User: A phenylalanine ends the chain of my target, a DUF4806 domain-containing protein from Ciona intestinalis. Does this nanobody reach it?

Target: MMTSLHEIVTSQQQMAPEVFMRFSPADTDAGLMKLVKKFKNPGILASHIERQTLSKTITEFMGWFMTDDLVVQYSWTGRSSGGGKSNKIFKDHPLVNILLDVLSQTVLYKYSARPIVAIVIKSFF

Starting nanobody: QVQLVESGGGLVQPGGSLRLSCAASGSIFTFNRMGWYRQAPGEQRESVASMYDNGVAFYADSVKGRFTISRDNAKNTVALQMNSLKPEDTAVYYCHAVLVRDDDRYNYWGQGTQVTVSS

Folding the sequences together gives this model.
Amino acid sequence: MMTSLHEIVTSQQQMAPEVFMRFSPADTDAGLMKLVKKFKNPGILASHIERQTLSKTITEFMGWFMTDDLVVQYSWTGRSSGGGKSNKIFKDHPLVNILLDVLSQTVLYKYSARPIVAIVIKSFF
Amino acid sequence: QVQLVESGGGLVQPGGSLRLSCAASGSIFTFNRMGWYRQAPGEQRESVASMYDNGVAFYADSVKGRFTISRDNAKNTVALQMNSLKPEDTAVYYCHAVLVRDDDRYNYWGQGTQVTVSS
Repeated sequence: MMTSLHEIVTSQQQMAPEVFMRFSPADTDAGLMKLVKKFKNPGILASHIERQTLSKTITEFMGWFMTDDLVVQYSWTGRSSGGGKSNKIFKDHPLVNILLDVLSQTVLYKYSARPIVAIVIKSFF
Repeated sequence: QVQLVESGGGLVQPGGSLRLSCAASGSIFTFNRMGWYRQAPGEQRESVASMYDNGVAFYADSVKGRFTISRDNAKNTVALQMNSLKPEDTAVYYCHAVLVRDDDRYNYWGQGTQVTVSS
């Protein structure tokens, strides 16, 4: 469950509970929703995930929340190749709004519009 | 017709190193993600490492610090440098690639290469 108090905490010596909690990326939908509900401080995430490109920043954000095994169960619109088994739909997932909030707290990407972010997320899945 | 071909597997003693390589043919597009899965006898296939075309990589906890993934986007190749190998790393290793086009996701798998870590 909780991922707490590890590499980030020991290197920074910060005492805020949310910053010092260890967490792991979720490998299930239920675990992902628990992570989503815990994040109330996007400024902390912004400084940890911001990279030199929007693409890398979004990829880092996704890796904080989702394992590869969970990611492969989703696509932006729920489609898969050849019209086979449908993937879970990501475009309406609550994590998208959290990502937008976190980006608004970054230096480089604070004005990124939802359609631009969507283009990058689509290529991730 | 996309094909993924792994190489570099084999027998190695504990503490040794191997480098796996995977070459893709049949795609003019750079894959959005390439990576490695492994499967030991009697176990489920598990993700080992992956890398997106933007260079961001992810690793299973069991291999962090020992394995390093790299890729060449122009050649559509991916490699896995495996150091400090343990008997627990014994498995068939599969190359995996993902291509996303027009909201469709295409998954491709290699045939697998055996890695055996034994004294």

Model: Yes, the binder's CDR3 rests against that residue, F125, while CDR2 covers the helix around target T59. All structures and binding effects here are computed predictions, not experimental measurements. Numbering is sequential along each chain, not by an antibody scheme.

User: With that design as the baseline, what does N32D/Y106F do?

Model: Predicted binding is greatly reduced. In the baseline, CDR1's N32 hydrogen-bonds to the target's S123 backbone, and CDR3's Y106 lies against target S81. The candidate has no reliable pose. Aspartate cannot donate a hydrogen bond as asparagine does, but either substitution could be responsible.

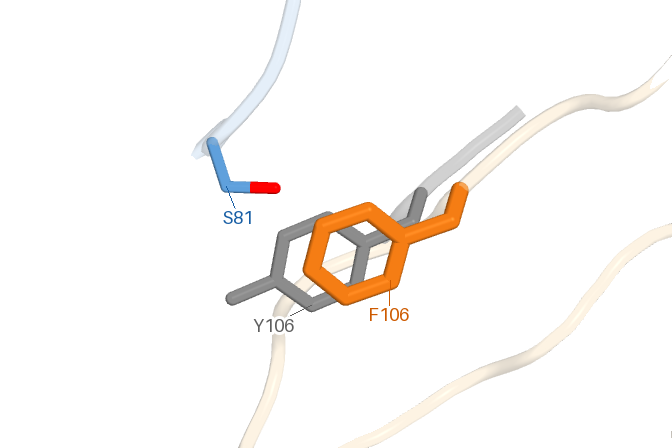
Y106F beside target S81, with the old side chain gray, the new one orange and the target's residues blue. Only one of the repeated predictions is pictured each time, with dashes for its possible hydrogen bonds; some don't hold up in repeat predictions, and the text doesn't count them.

User: And R105M/Y106I, in CDR3?

Model: It ranks far worse. Binder R105 hydrogen-bonds to the backbone of target V72 and Y74, which methionine's side chain cannot do. That may be why no dependable complex emerges, though isoleucine could also disturb packing against target S81.

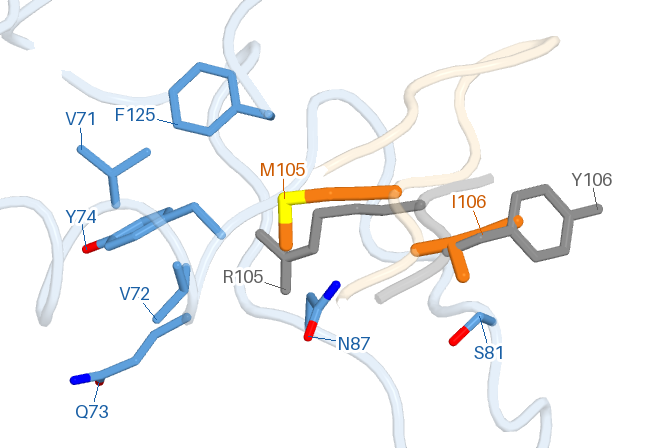
R105M/Y106I near target V72, Y74, S81 and F125.

User: What about F58I/D104E?

Model: A large predicted loss. CDR2's F58 covers target T59 and G63, while CDR3's D104 touches target S80 and S81. The new contacts are uncertain, but isoleucine may cover the helix at that glycine less well than a flat ring.

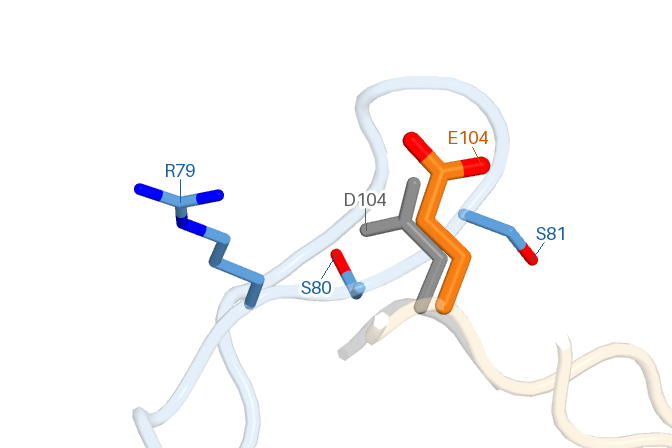
D104E beside target R79, S80 and S81.

User: How does Y52I/V100E fare?

Model: It is predicted to bind much more weakly. CDR2's Y52 sits against target T59 and F124, whereas CDR3's V100 only grazes the target. Isoleucine may lack the necessary reach, though there is no trustworthy pose to confirm it.

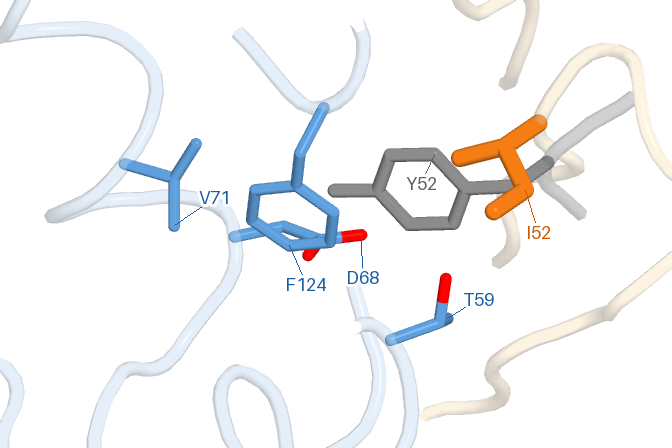
Y52I among target T59, D68, V71 and F124.

User: What happens with I28S/R105K?

Model: Predicted binding is improved, and this becomes the baseline. CDR1's position 28 makes no lasting contact before or after. Binder K105 keeps arginine's hydrogen bonds and adds others to the backbone of target V71 and F125. Its compact ammonium group plausibly fits better among those backbone oxygens, although neither substitution is tested alone.

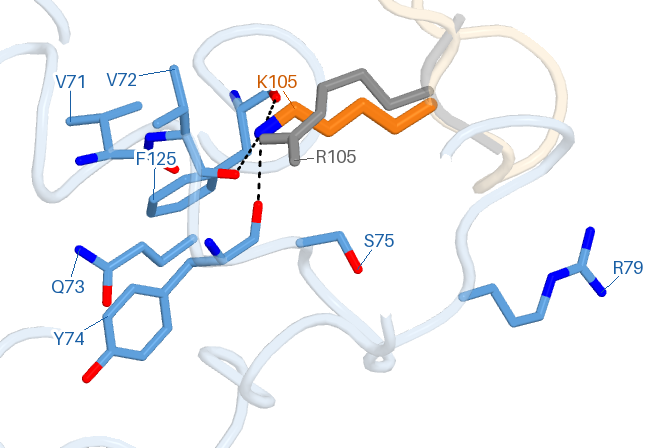
R105K among target V71, V72, Y74 and F125.

User: What about Y52N/K105R?

Model: This candidate ranks far worse. Baseline Y52 both touches target F124 and hydrogen-bonds to its backbone; the candidate cannot be placed confidently. Since the starting design accommodates R105, shortening residue 52 is the likelier cause.

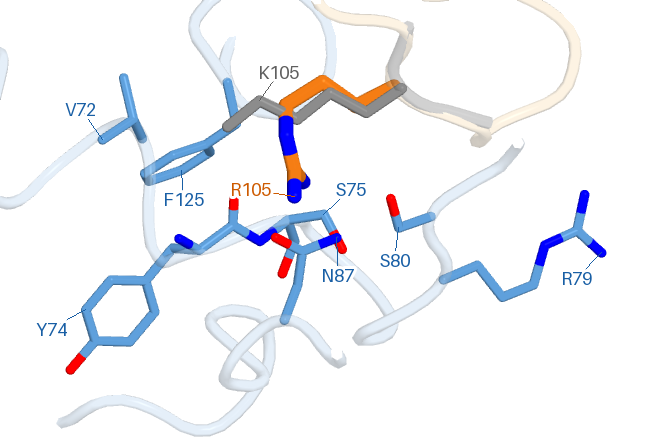
K105R laid onto the baseline pose, near target V72, Y74 and F125.

User: And N54W/V56Y, in CDR2?

Model: Predicted binding is sharply reduced. Binder N54 hydrogen-bonds to target S55 and T59, and binder V56 nestles against target K56, T59 and E60. No clear pose results, perhaps because the rings crowd this helix and displace those bonds.

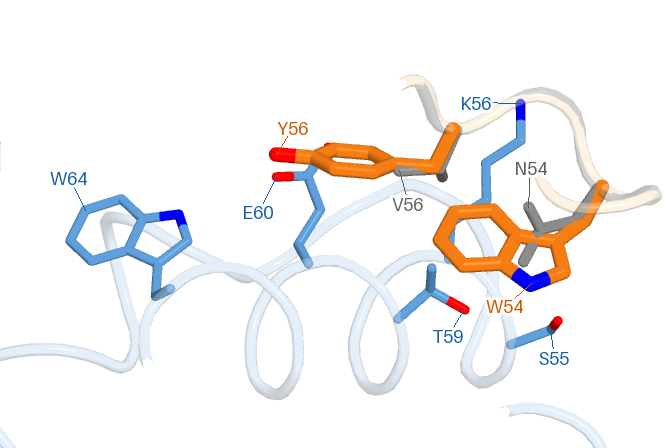
N54W/V56Y laid onto the baseline pose, beside target S55, K56, T59 and E60.

User: What does S50Y/N54F give?

Model: A large predicted loss. CDR2's S50 hydrogen-bonds to target D68, so both substitutions replace small, bonded side chains with bulky rings. Crowding is plausible, but the new arrangement is unresolved.

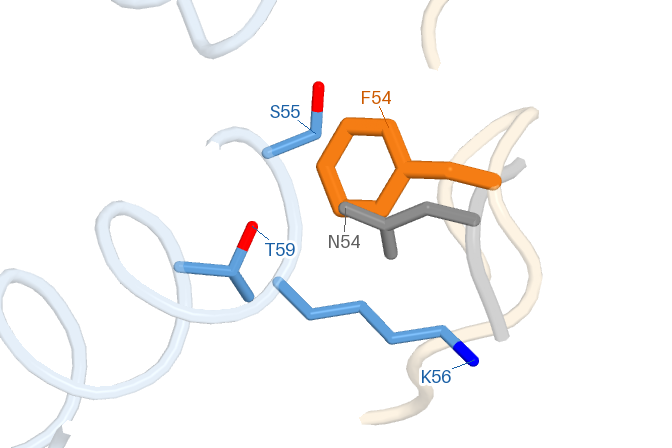
N54F beside target S55, K56 and T59.

User: How about V56H/V100Y?

Model: It is predicted to bind far worse. Binder V56 lies along the target helix, and binder V100 skims target K122, S123 and F125. With no convincing pose, I can only infer that one or both sites lack room for a ring.

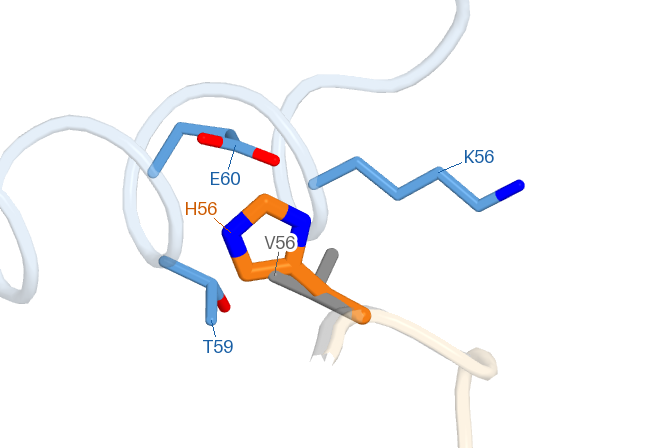
V56H laid onto the baseline pose, against target K56, T59 and E60.

User: And S50E/F58I?

Model: That ranks far worse. Glutamate would put negative charge near target D68, serine's partner, while isoleucine removes the ring over target T59 and G63. Either might explain why the model finds no settled complex.

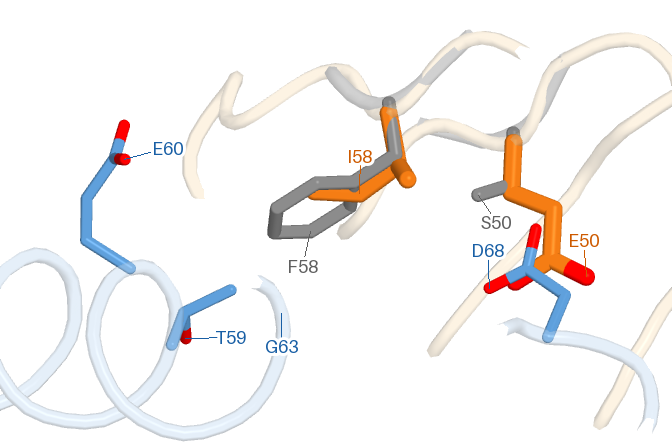
S50E/F58I laid onto the baseline pose, near target T59, G63 and D68.

User: What comes of S50F/Y52E?

Model: Much weaker predicted binding. Phenylalanine lacks the hydroxyl that bonds to target D68, and glutamate replaces the ring against target F124 with an acid that D68 may repel. The candidate's own contacts remain uncertain.

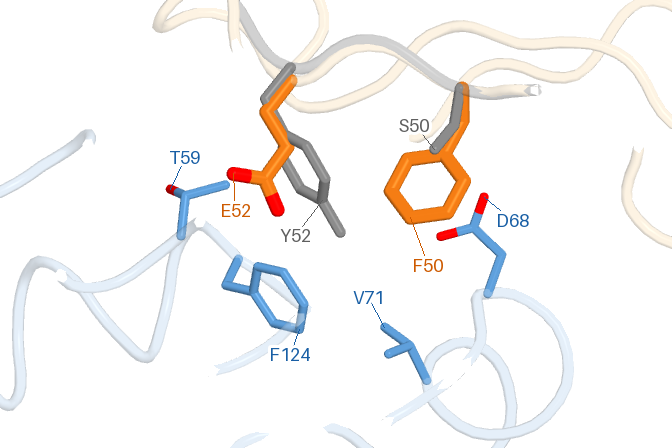
S50F/Y52E laid onto the baseline pose, near target T59, D68 and F124.

User: What about V98L/D103Y, in CDR3?

Model: Predicted binding is greatly reduced. Binder V98 only brushes target F125, but binder D103 forms a salt bridge with target K122. Losing that charge pair is a reasonable suspect, though without a reliable pose, crowding by leucine remains possible.

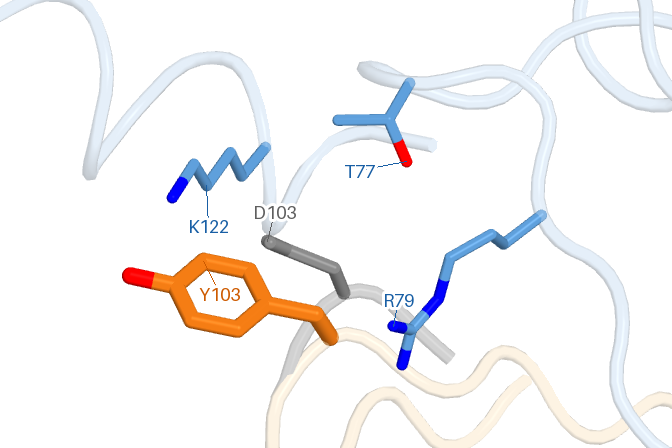
D103Y laid onto the baseline pose, beside target T77, R79 and K122.

User: How does Y52P/K105R rank?

Model: Far worse. Proline gives up tyrosine's contacts with target T59 and F124. Arginine bonds to the backbone of target V72 and F125, but loses V71, Y74 and S81. Target D68 gains a salt bridge with binder R33 while losing a hydrogen bond with binder S47, an exchange that apparently fails to compensate.

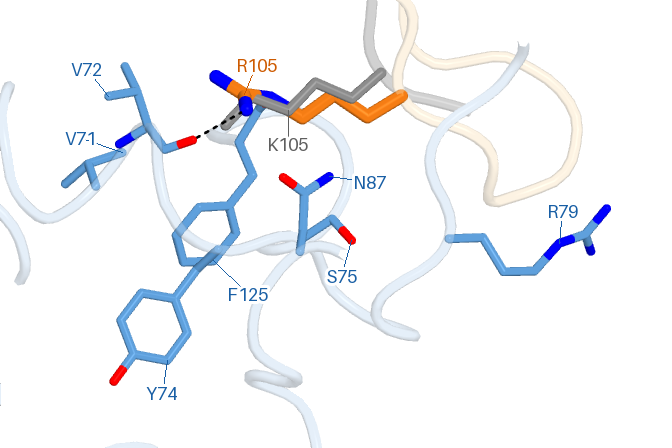
K105R among target V71, V72, Y74 and F125.

User: And N54L/D104P?

Model: The predicted loss is large. Leucine cannot reproduce asparagine's hydrogen bonds to target S55 and T59. Proline removes the baseline's salt bridge from binder D104 to target R79 and may distort CDR3. No firm pose distinguishes these explanations.

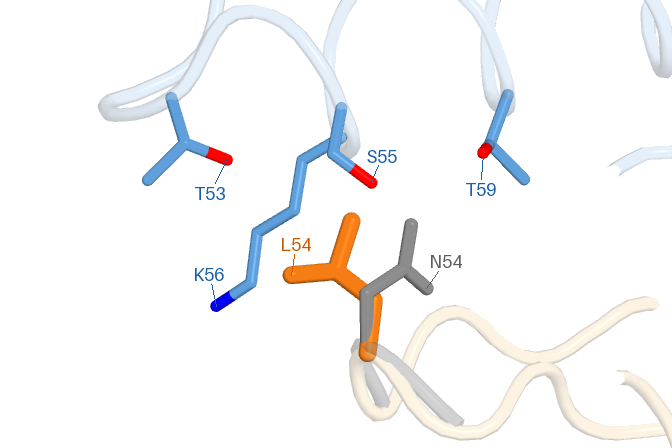
N54L laid onto the baseline pose, beside target S55, K56 and T59.

User: What does Y52N/N54D do?

Model: It is predicted to bind much more weakly. Residue 52 loses its ring against target F124, and residue 54 keeps its size but loses its hydrogen-bond donor near target S55. Both could matter, though the resulting geometry is uncertain.

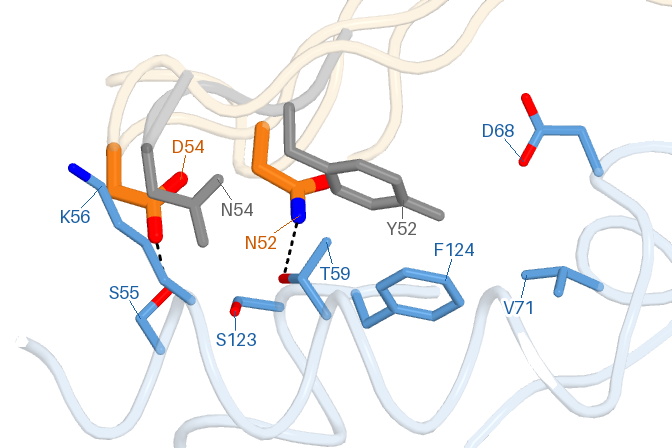
Y52N/N54D near target S55, T59 and F124.

User: How about R33H/Y52R?

Model: It ranks better and becomes the baseline. Binder R52 loses tyrosine's contact with target T59, but keeps the packing and backbone bond at F124 and adds a salt bridge to D68. CDR1's residue 33 shifts its hydrogen bond from the backbone of target F124 to that of F125.

Elsewhere, framework Y37 gains a bond to target D68's backbone, framework S47 switches from target D68 to D69, and binder F58 reaches target F124. Arginine's length and charge plausibly suit this spot, but the gain belongs to the pair.

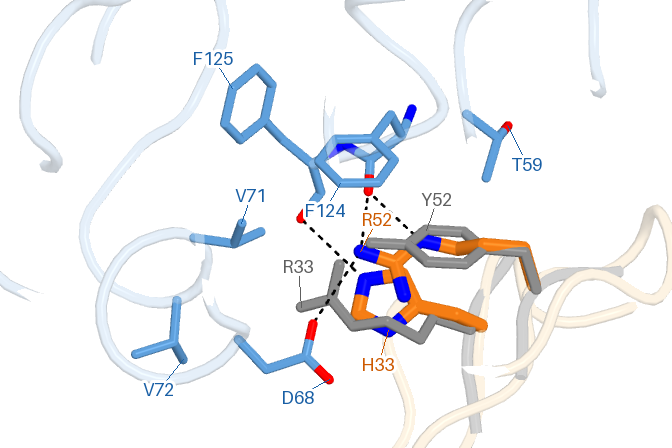
R33H/Y52R among target D68, F124 and F125.

User: Which design is best overall, and what does this target want?

Model: The best carries I28S/R33H/Y52R/R105K and ranks far better than the start, with a confidently predicted interface.

Final nanobody: QVQLVESGGGLVQPGGSLRLSCAASGSSFTFNHMGWYRQAPGEQRESVASMRDNGVAFYADSVKGRFTISRDNAKNTVALQMNSLKPEDTAVYYCHAVLVRDDDKYNYWGQGTQVTVSS

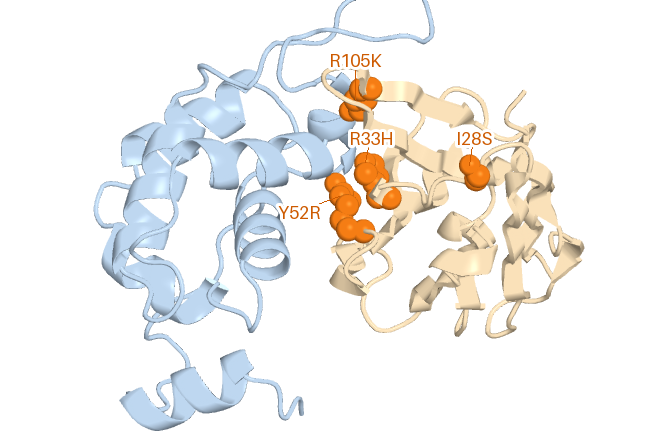
The whole final complex, with the target pale blue, the binder pale orange and side chains that differ from the start as orange spheres.

The predictions favor lysine at binder position 105, donating hydrogen bonds to the backbone of target V71, Y74 and F125. At 52, they favor a side chain long enough to lie against target F124, preferably with a positive charge for D68.

Around these, they favor keeping the binder's small polar residues: N32 for target S123, S50 for target D68, and N54 for target S55 and T59. The binder's compact V56 and aromatic F58 cover the helix, while its acidic D103 and D104 pair with target K122 and R79.

They disfavor rings at binder positions 50, 54 and 56, acids near target D68, short side chains at 52, and removing CDR3's interface charges. Because every candidate pairs two substitutions, these preferences for individual positions remain inferences.